# Designing a minibinder for the DUF2200 domain-containing protein of Agarivorans

The site on this protein posed a problem of mixed chemistry. Its largely helical surface set hydrophobic side chains among lysines, an arginine and several acids, so a partner had to cover greasy patches while accommodating charges of both signs.

Target sequence: MKSTQEQDDQIANMVFSKIYPLYLTKVEKKARTSNELNQVISWLTGYSEAVLQKHINGSATFEAFFADATINPNAKLITGKICGYKVEEIDNPITQQVRYLDKLVDELAKGHELKKILRSA

Starting binder, 89 residues: KISINELLDLEEERNIFAKNAQARALFFMMRRFLSDEDNDPEFIKKILKQFRKIFKEEVDDDELKEVDEFFDKLEEVVEEMIEEKEKSQ

Predicted starting complex, target first:
């Protein structure tokens, strides 16, 4: 599924630290914890907790946030739909990485086991 | 009565944040958080309050009233959802 250039630019320019509290609200409403959310983000990005905390308190856009990340090689195992789009079919790399995160957060909120959310080959 | 998704569709067609790319990006992200069919109205209300704060930080002073009017409409729909839920319990 191909997004427009405008949509891709809009996503890339969103500030991670402004969106993170929204992810936290979503998972906490479903009895998940900030520790679990941070583990998911760290698994996806390769960030240590210290680096992740700097981003949570910082001003990096998603483009900058993911550009510095070492995306988990098992991220390609994240498949399926989020908001009507199959994440594995997304062409733009930043958009795909944001949608990977969206998918993992959705799985947390739906009660999936952390062990299964953090894909292993 | 109008649903959250119908109201969001109307506002997207109006393109009320046409001159503010960051606000448009926030609008699309907000739609993602609100599109889950299992969303509890109290969760929706909490998310809308967080997004209102973020939107108001991104827009110019002359857009603040329009942002508040937009979120007031959304919150009115959410309050109706809460009232309907309470009556069916």
């Amino acid at each position: 599924m191909k997004s427009t250039q405008e949509q891709d630019d809009q996503i890339a320019n969103m500030v991670f630290s402004k969106i993170y509290p929204l992810y936290l609200t979503k998972v906490e409403k479903k009895a998940r914890t900030s520790n679990e959310l941070n583990q998911v983000i760290s698994w996806l990005t390769g960030y240590s907790e210290a680096v992740l905390q700097k981003h949570i308190n910082g001003s990096a856009t998603f483009e900058a946030f993911f550009a510095d990340a070492t995306i988990n090689p098992n991220a390609k195992l994240i498949t399926g739909k989020i908001c009507g789009y199959k994440v594995e079919e997304i062409d733009n790399p930043i958009t795909q990485q944001v949608r990977y995160l969206d998918k993992l957060v959705d799985e947390l909120a739906k009660g999936h086991e952390l062990k299964k959310i953090l894909r292993s080959a | 009565k109008i649903s959250i998704n119908e109201l969001l569709d109307l506002e997207e067609e109006r393109n009320i944040f046409a001159k503010n790319a960051q606000a448009r990006a926030l609008f699309f992200m907000m739609r993602r958080f609100l599109s889950d069919e299992d969303n509890d109205p109290e969760f929706i209300k909490k998310i809308l309050k967080q997004f209102r704060k973020i939107f108001k930080e991104e827009v110019d002073d002359d857009e603040l009233k329009e942002v508040d009017e937009f979120f007031d409409k959304l919150e009115e729909v959410v309050e109706e959802m809460i009232e309907e839920k309470e009556k069916s319990q």

The binder met the site with its third and fourth helices. All structures and outcomes here were computed, so they are predictions of binding and not measurements.

## Phe51 to Met

With binder Phe51 changed to Met, the modelled interaction stayed about the same. Both side chains, on helix 4, rested against target Leu22, suggesting that this contact did not need a ring. The starting design remained the running best.

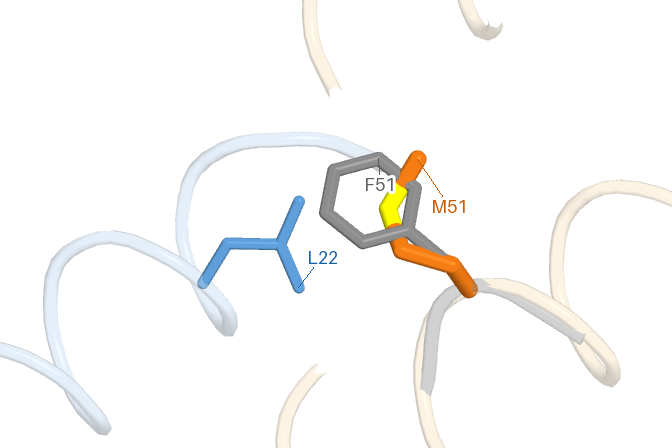
Phe51 to Met beside target Leu22, with the old side chain gray, the new one orange and target residues blue. Throughout, dashed lines are the polar contacts of just the one model drawn; only those that persist from model to model count as bonds in the text.

## Ala25 to Leu, Lys46 to Asp, Gln50 to Thr

These changes made the modelled interaction far weaker and left no reliable pose. Ala25, on helix 3, had touched target Gln10 and Met14. On helix 4, Lys46 had rested on target Thr25, to which Gln50 hydrogen-bonded. Crowding or lost reach could have been responsible, but no change was isolated.

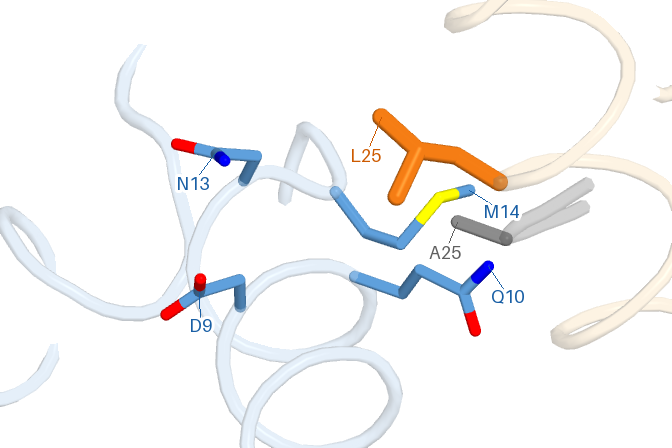
Ala25 to Leu near target Gln10 and Met14.

## Ala21 to Gln, Phe33 to Leu, Ile47 to Ala

This mutant's modelled interaction was much weaker, and its placement uncertain. Ala21 had only grazed target Gln10, whereas Phe33, on helix 3, had covered target Ile19, Leu22, Tyr23 and Lys26, and Ile47 had met target Thr25. Shrinking two hydrophobic side chains plausibly left that surface poorly filled.

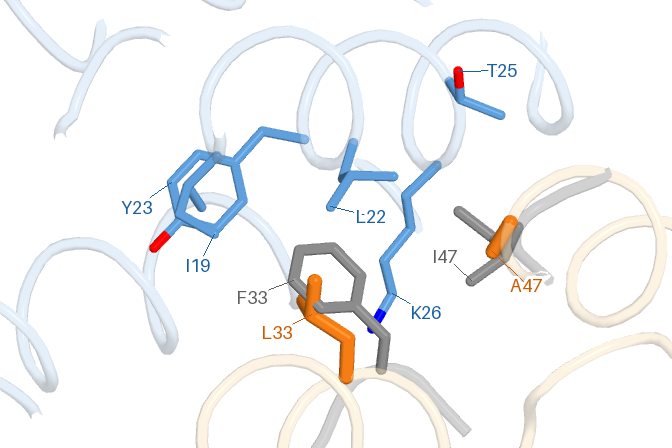
Phe33 to Leu and Ile47 to Ala near target Leu22, Tyr23 and Thr25.

## Arg24 to Gln, Phe33 to Ile

The modelled interaction weakened with this pair, again without a dependable pose. Neutral Gln could not keep Arg24's salt bridge to target Glu6, and Ile lacked Phe33's broad, flat face. Either loss might have mattered.

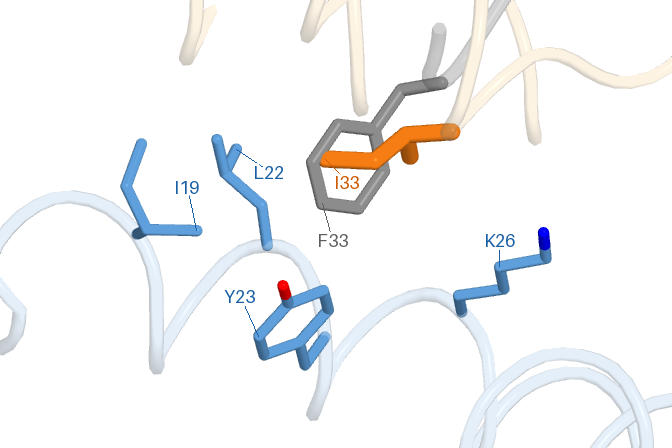
Phe33 to Ile beside target Ile19, Leu22, Tyr23 and Lys26.

## Met29 to Gln, Glu42 to Asp

Together these left the modelled interaction essentially unchanged, and neither was kept. On helix 3, Gln29 retained Met29's contact with target Met14 but lost target Ile19, so the position seemed to tolerate polarity. Either acid at binder position 42 merely brushed target Lys29.

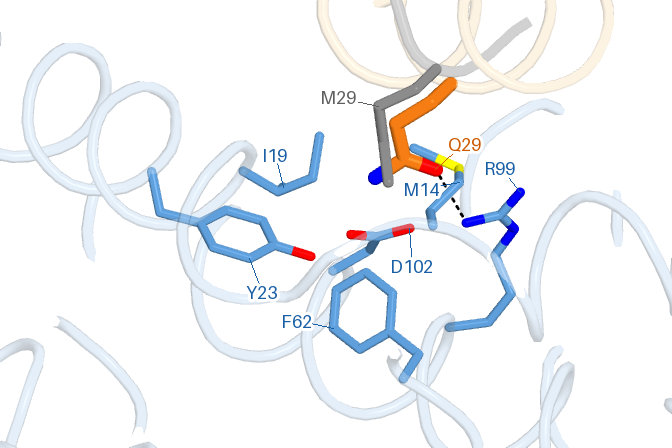
Met29 to Gln near target Met14 and Ile19.

## Phe33 to Tyr, Phe43 to Arg, Ile47 to Arg

A sharp weakening of the modelled interaction followed, and the binder could not be placed with confidence. Phe43, on helix 4, had lain across target Thr25, Lys26 and Lys29. Two arginines near those lysines may have been repelled, though the hydroxyl added at position 33 could also have interfered.

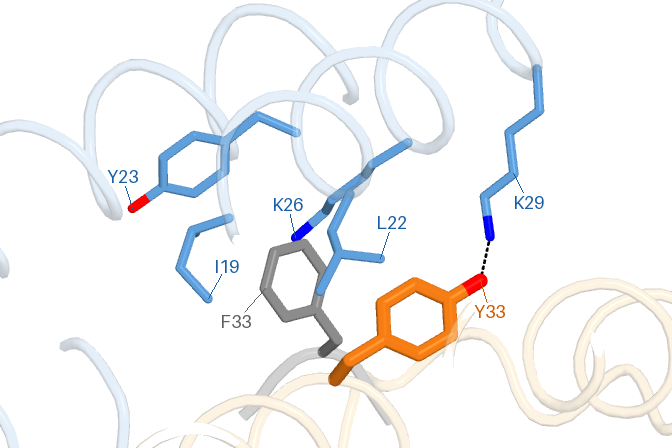
Phe33 to Tyr near target Leu22, Tyr23 and Lys26.

## Phe28 to Asp, Phe43 to Tyr

The modelled interaction became far stronger, making this mutant the running best. Tyr43 kept the old ring's three partners, while Asp28 gave up packing on target Gln10 and only skimmed target Gln7. Helix 3 gained contacts through Ala21 and Gln22 but lost others, including the Arg24 salt bridge. The contacts did not clearly explain so large a gain, or show which change supplied it.

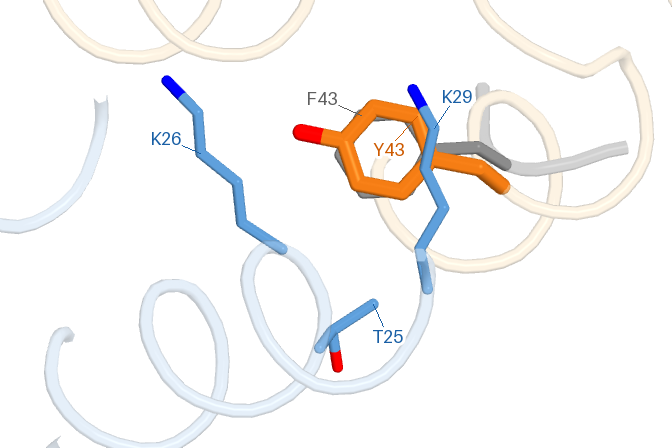
Phe43 to Tyr against target Thr25, Lys26 and Lys29.

## Ala25 to Val

Valine strengthened the modelled interaction and was carried forward. Ala25 had by then touched only target Gln10; Val25 also reached target Gln7, and Arg24 regained its bridge to target Glu6. Two extra methyl groups probably filled spare room against the target's helix.

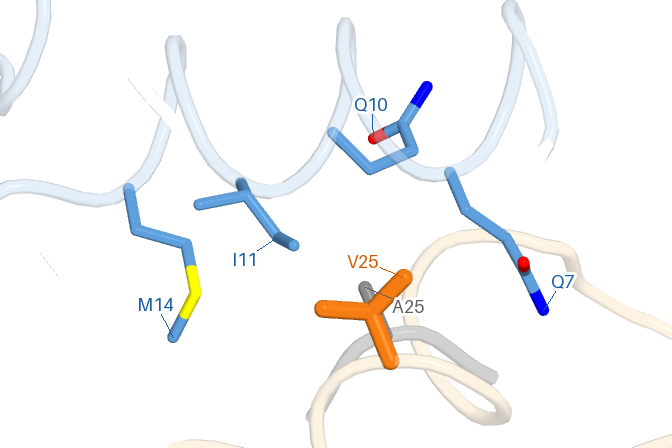
Ala25 to Val beside target Gln7, Gln10 and Ile11.

## Phe33 to Gln

This single change greatly weakened the modelled interaction. Gln33 hydrogen-bonded to the backbone of target Leu22 and still touched target Lys26, but the ring's packing on target Leu22 and Tyr23 disappeared. One hydrogen bond apparently could not repay the lost hydrophobic cover.

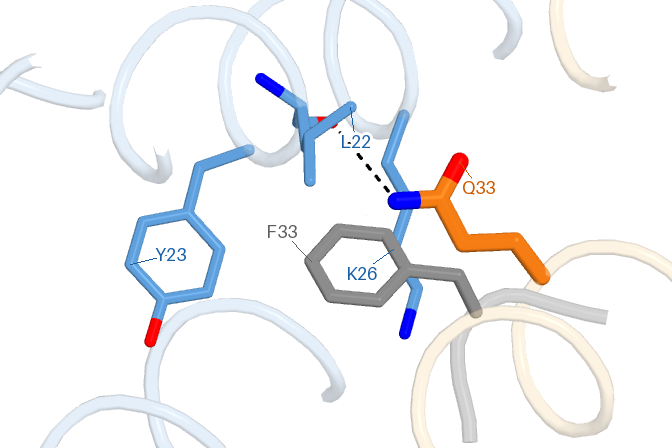
Phe33 to Gln near target Leu22, Tyr23 and Lys26.

## Tyr43 to Ile, Lys46 to Tyr, Glu57 to Arg

The modelled interaction fell steeply in strength, with no trustworthy pose. These helix 4 changes took a ring away from the target's lysines, added bulk near target Thr25 and reversed a charge that had paired with target Lys18. Any of them could have contributed.

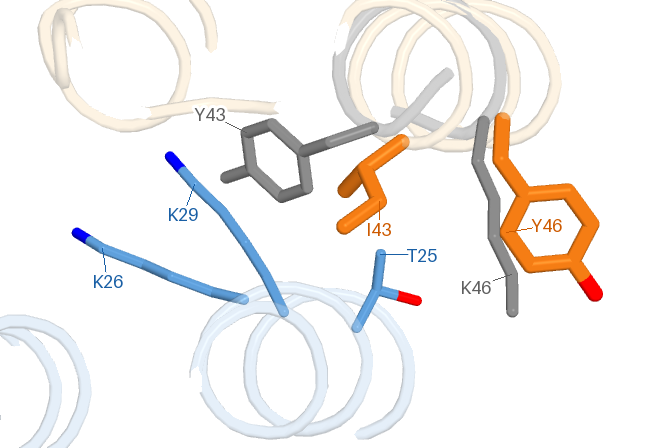
Tyr43 to Ile and Lys46 to Tyr near target Thr25, Lys26 and Lys29, with the mutant laid onto the earlier design's pose.

## Met29 to Glu

The modelled interaction grew stronger, and Glu29 joined the running best. It kept the contact with target Met14, lost target Ile19 and formed a salt bridge with target Arg99. That pairing seemingly outweighed the nearby like charge of target Asp102.

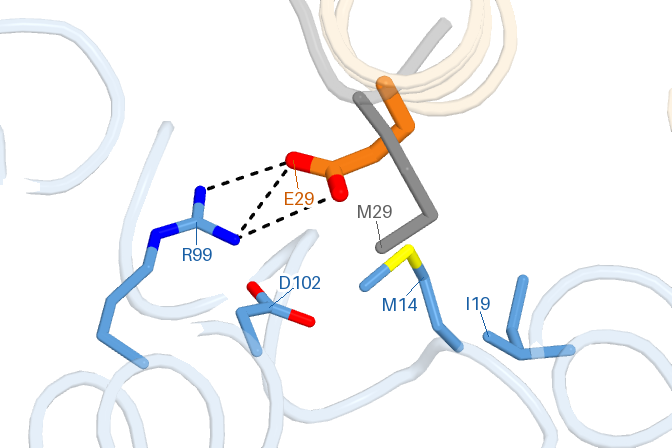
Met29 to Glu among target Met14, Arg99 and Asp102.

## Arg32 to Lys, Ile47 to Val, Gln50 to Asn

Though conservative, these changes left the modelled interaction far weaker. Lys32 preserved Arg32's contacts, including the bridge to target Asp102. Val47, however, lost target Thr25 and scarcely reached target Leu22, while Asn50 lost hydrogen bonds to target Thr25 and the backbone of target Pro21. The shortened helix 4 side chains were the likelier cause.

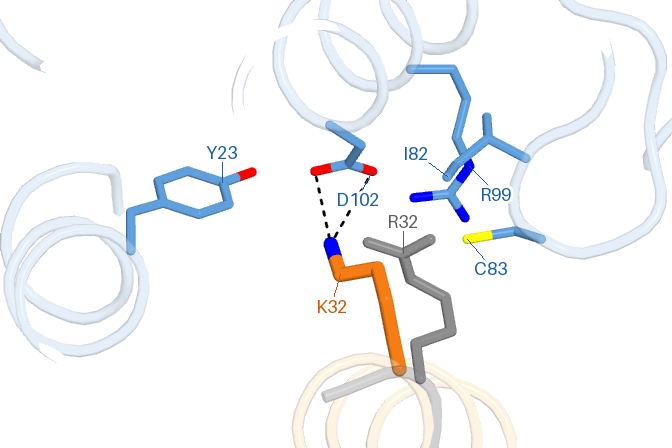
Arg32 to Lys near target Cys83, Arg99 and Asp102.

## Ser88 to Ala

This change made no appreciable difference to the modelled interaction and was not kept. Neither side chain, on helix 5, touched the target steadily.

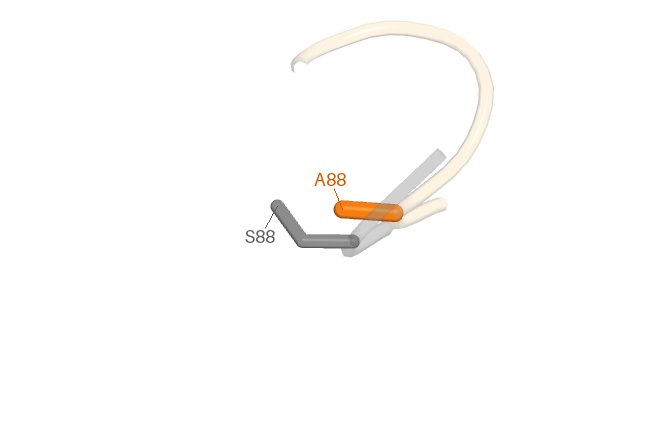
Ser88 to Ala, with no target residue close enough to be drawn.

## Ala21 to Thr, Gln22 to Met, Glu29 to Arg

A stronger modelled interaction made this mutant the running best. Thr21 added target Gln7 to its contacts, and Met22 traded a backbone hydrogen bond with target Gln10 for packing that extended to target Asn13 and Met14. Arg29 bridged to target Asp102 instead of Arg99 and hydrogen-bonded to target Tyr23, while binder Arg32 paired with target Asp106. With opposite charges side by side on the target, position 29 could apparently use either sign, although the gain belonged to the three changes jointly.

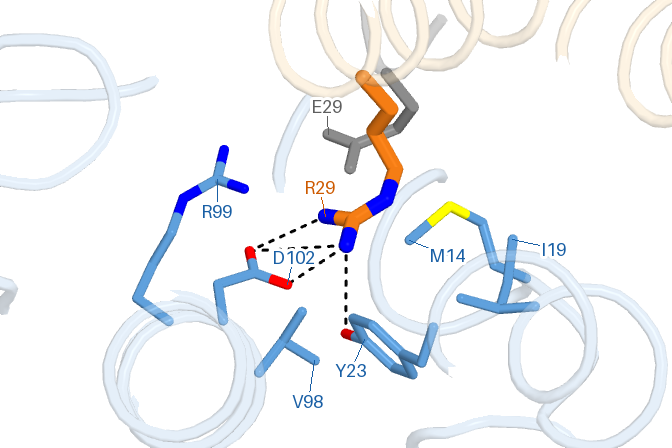
Glu29 to Arg among target Met14, Tyr23, Arg99 and Asp102.

## Arg32 to Asp, Asn39 to Asp, Glu42 to Lys

The modelled interaction was weaker in this mutant. Asp32, on helix 3, kept target Cys83 but lost target Ile82 and the bridge to target Asp106. In the binder's loop, Asp39 gained a salt bridge with target Lys29, evidently too little to compensate. Position 42 made no steady contact before or after.

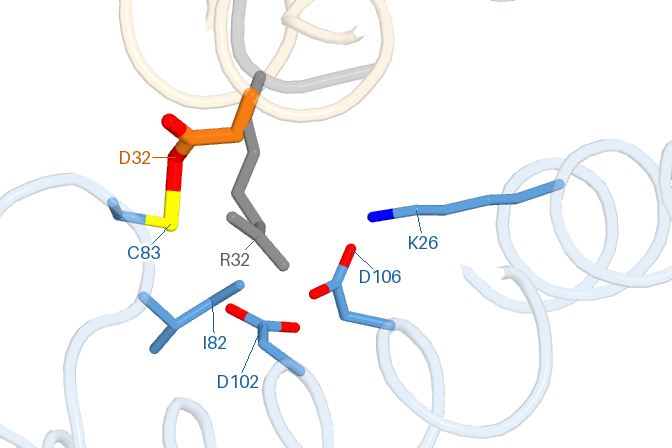
Arg32 to Asp near target Ile82, Cys83 and Asp106.

## Arg32 to Asp alone

By itself, this change also weakened the modelled interaction, so it could account for the previous result. Asp32 found a salt bridge with target Arg99, yet again lost target Ile82 and Asp106. Arginine probably suited the spot because its long chain packed against the target's loop while its tip reached an acid.

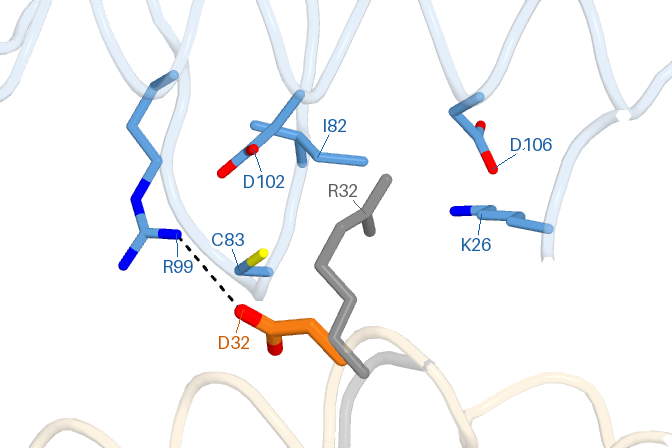
Arg32 to Asp among target Ile82, Cys83, Arg99 and Asp106.

## Ile47 to Met

Methionine gave a weaker modelled interaction. It retained Ile47's contact with target Thr25 and added target Leu22, so the contacts did not explain the decline. A flexible chain may have fitted less firmly than a branched one.

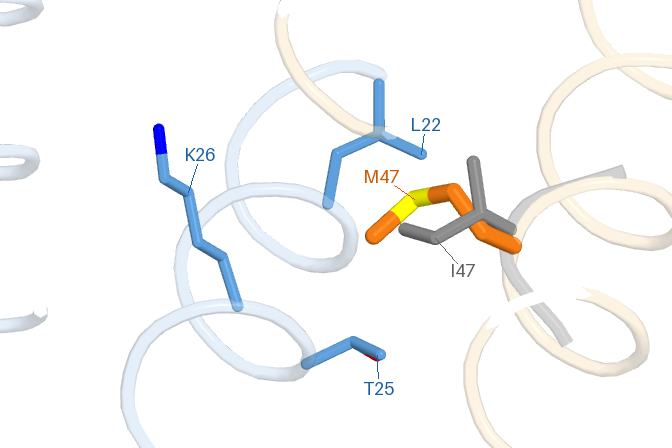
Ile47 to Met beside target Leu22 and Thr25.

## Leu10 to Ser, Arg29 to Trp, Lys53 to Ala

The modelled interaction lost strength with these changes. Trp29 packed on target Met14, Ile19, Phe62 and Val98 and hydrogen-bonded to target Asp102, but surrendered the salt bridge and the hydrogen bond to target Tyr23. Binder positions 10 and 53 had no steady target contact, though changing them might have affected the fold.

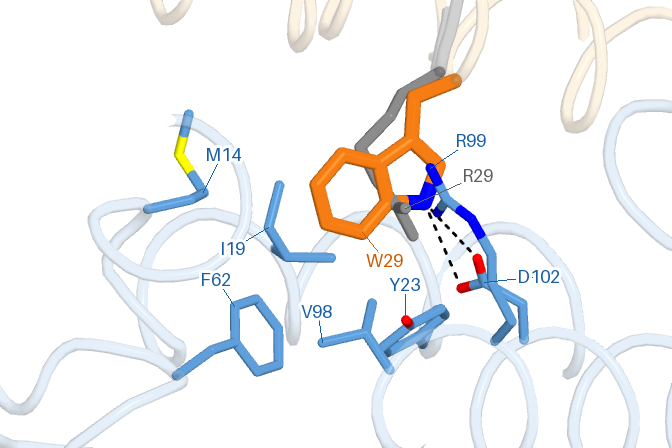
Arg29 to Trp among target Met14, Ile19, Phe62, Val98 and Asp102.

## The final design and the target's preferences

The best design carried Thr21, Met22, Val25, Asp28, Arg29 and Tyr43. Its modelled interaction was far stronger than the starting design's, and its interface was predicted with confidence.

Final sequence: KISINELLDLEEERNIFAKNTMARVLFDRMRRFLSDEDNDPEYIKKILKQFRKIFKEEVDDDELKEVDEFFDKLEEVVEEMIEEKEKSQ

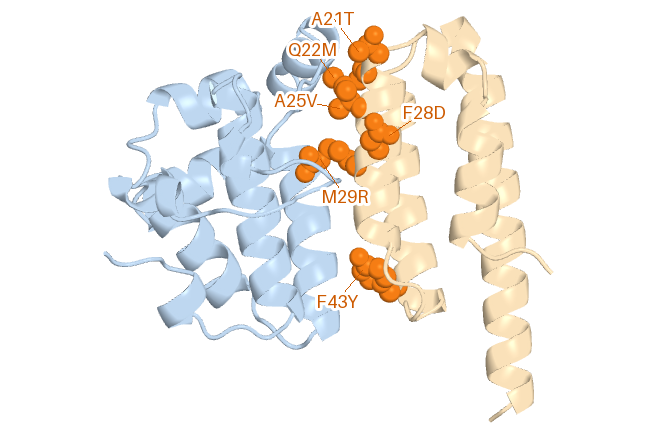
The final complex, with the target pale blue, the binder pale orange and side chains that differ from the start as orange spheres.

On helix 3, the predictions favored Phe33 over target Leu22 and Tyr23, a compact branched Val25 by target Gln7 and Ile11, and Arg32 reaching past the target's loop to its Asp106. Position 29 did best with a charge matched to target Arg99 or Asp102. Thr21, Met22 and Asp28 were supported only in combination with other changes.

On helix 4, the favored designs kept an aromatic ring at 43 and Ile47 against target Thr25, a Gln50 long enough to hydrogen-bond, a hydrophobic residue at 51 on target Leu22, and Glu57 and Glu58 facing target Lys18.

The predictions argued against Gln at 33, Asp at 32 and Met at 47. Less certainly, they discouraged shortening positions 47 and 50 or placing arginines opposite the target's lysines. A new contact often failed to make up for the packing or charge pairing it displaced.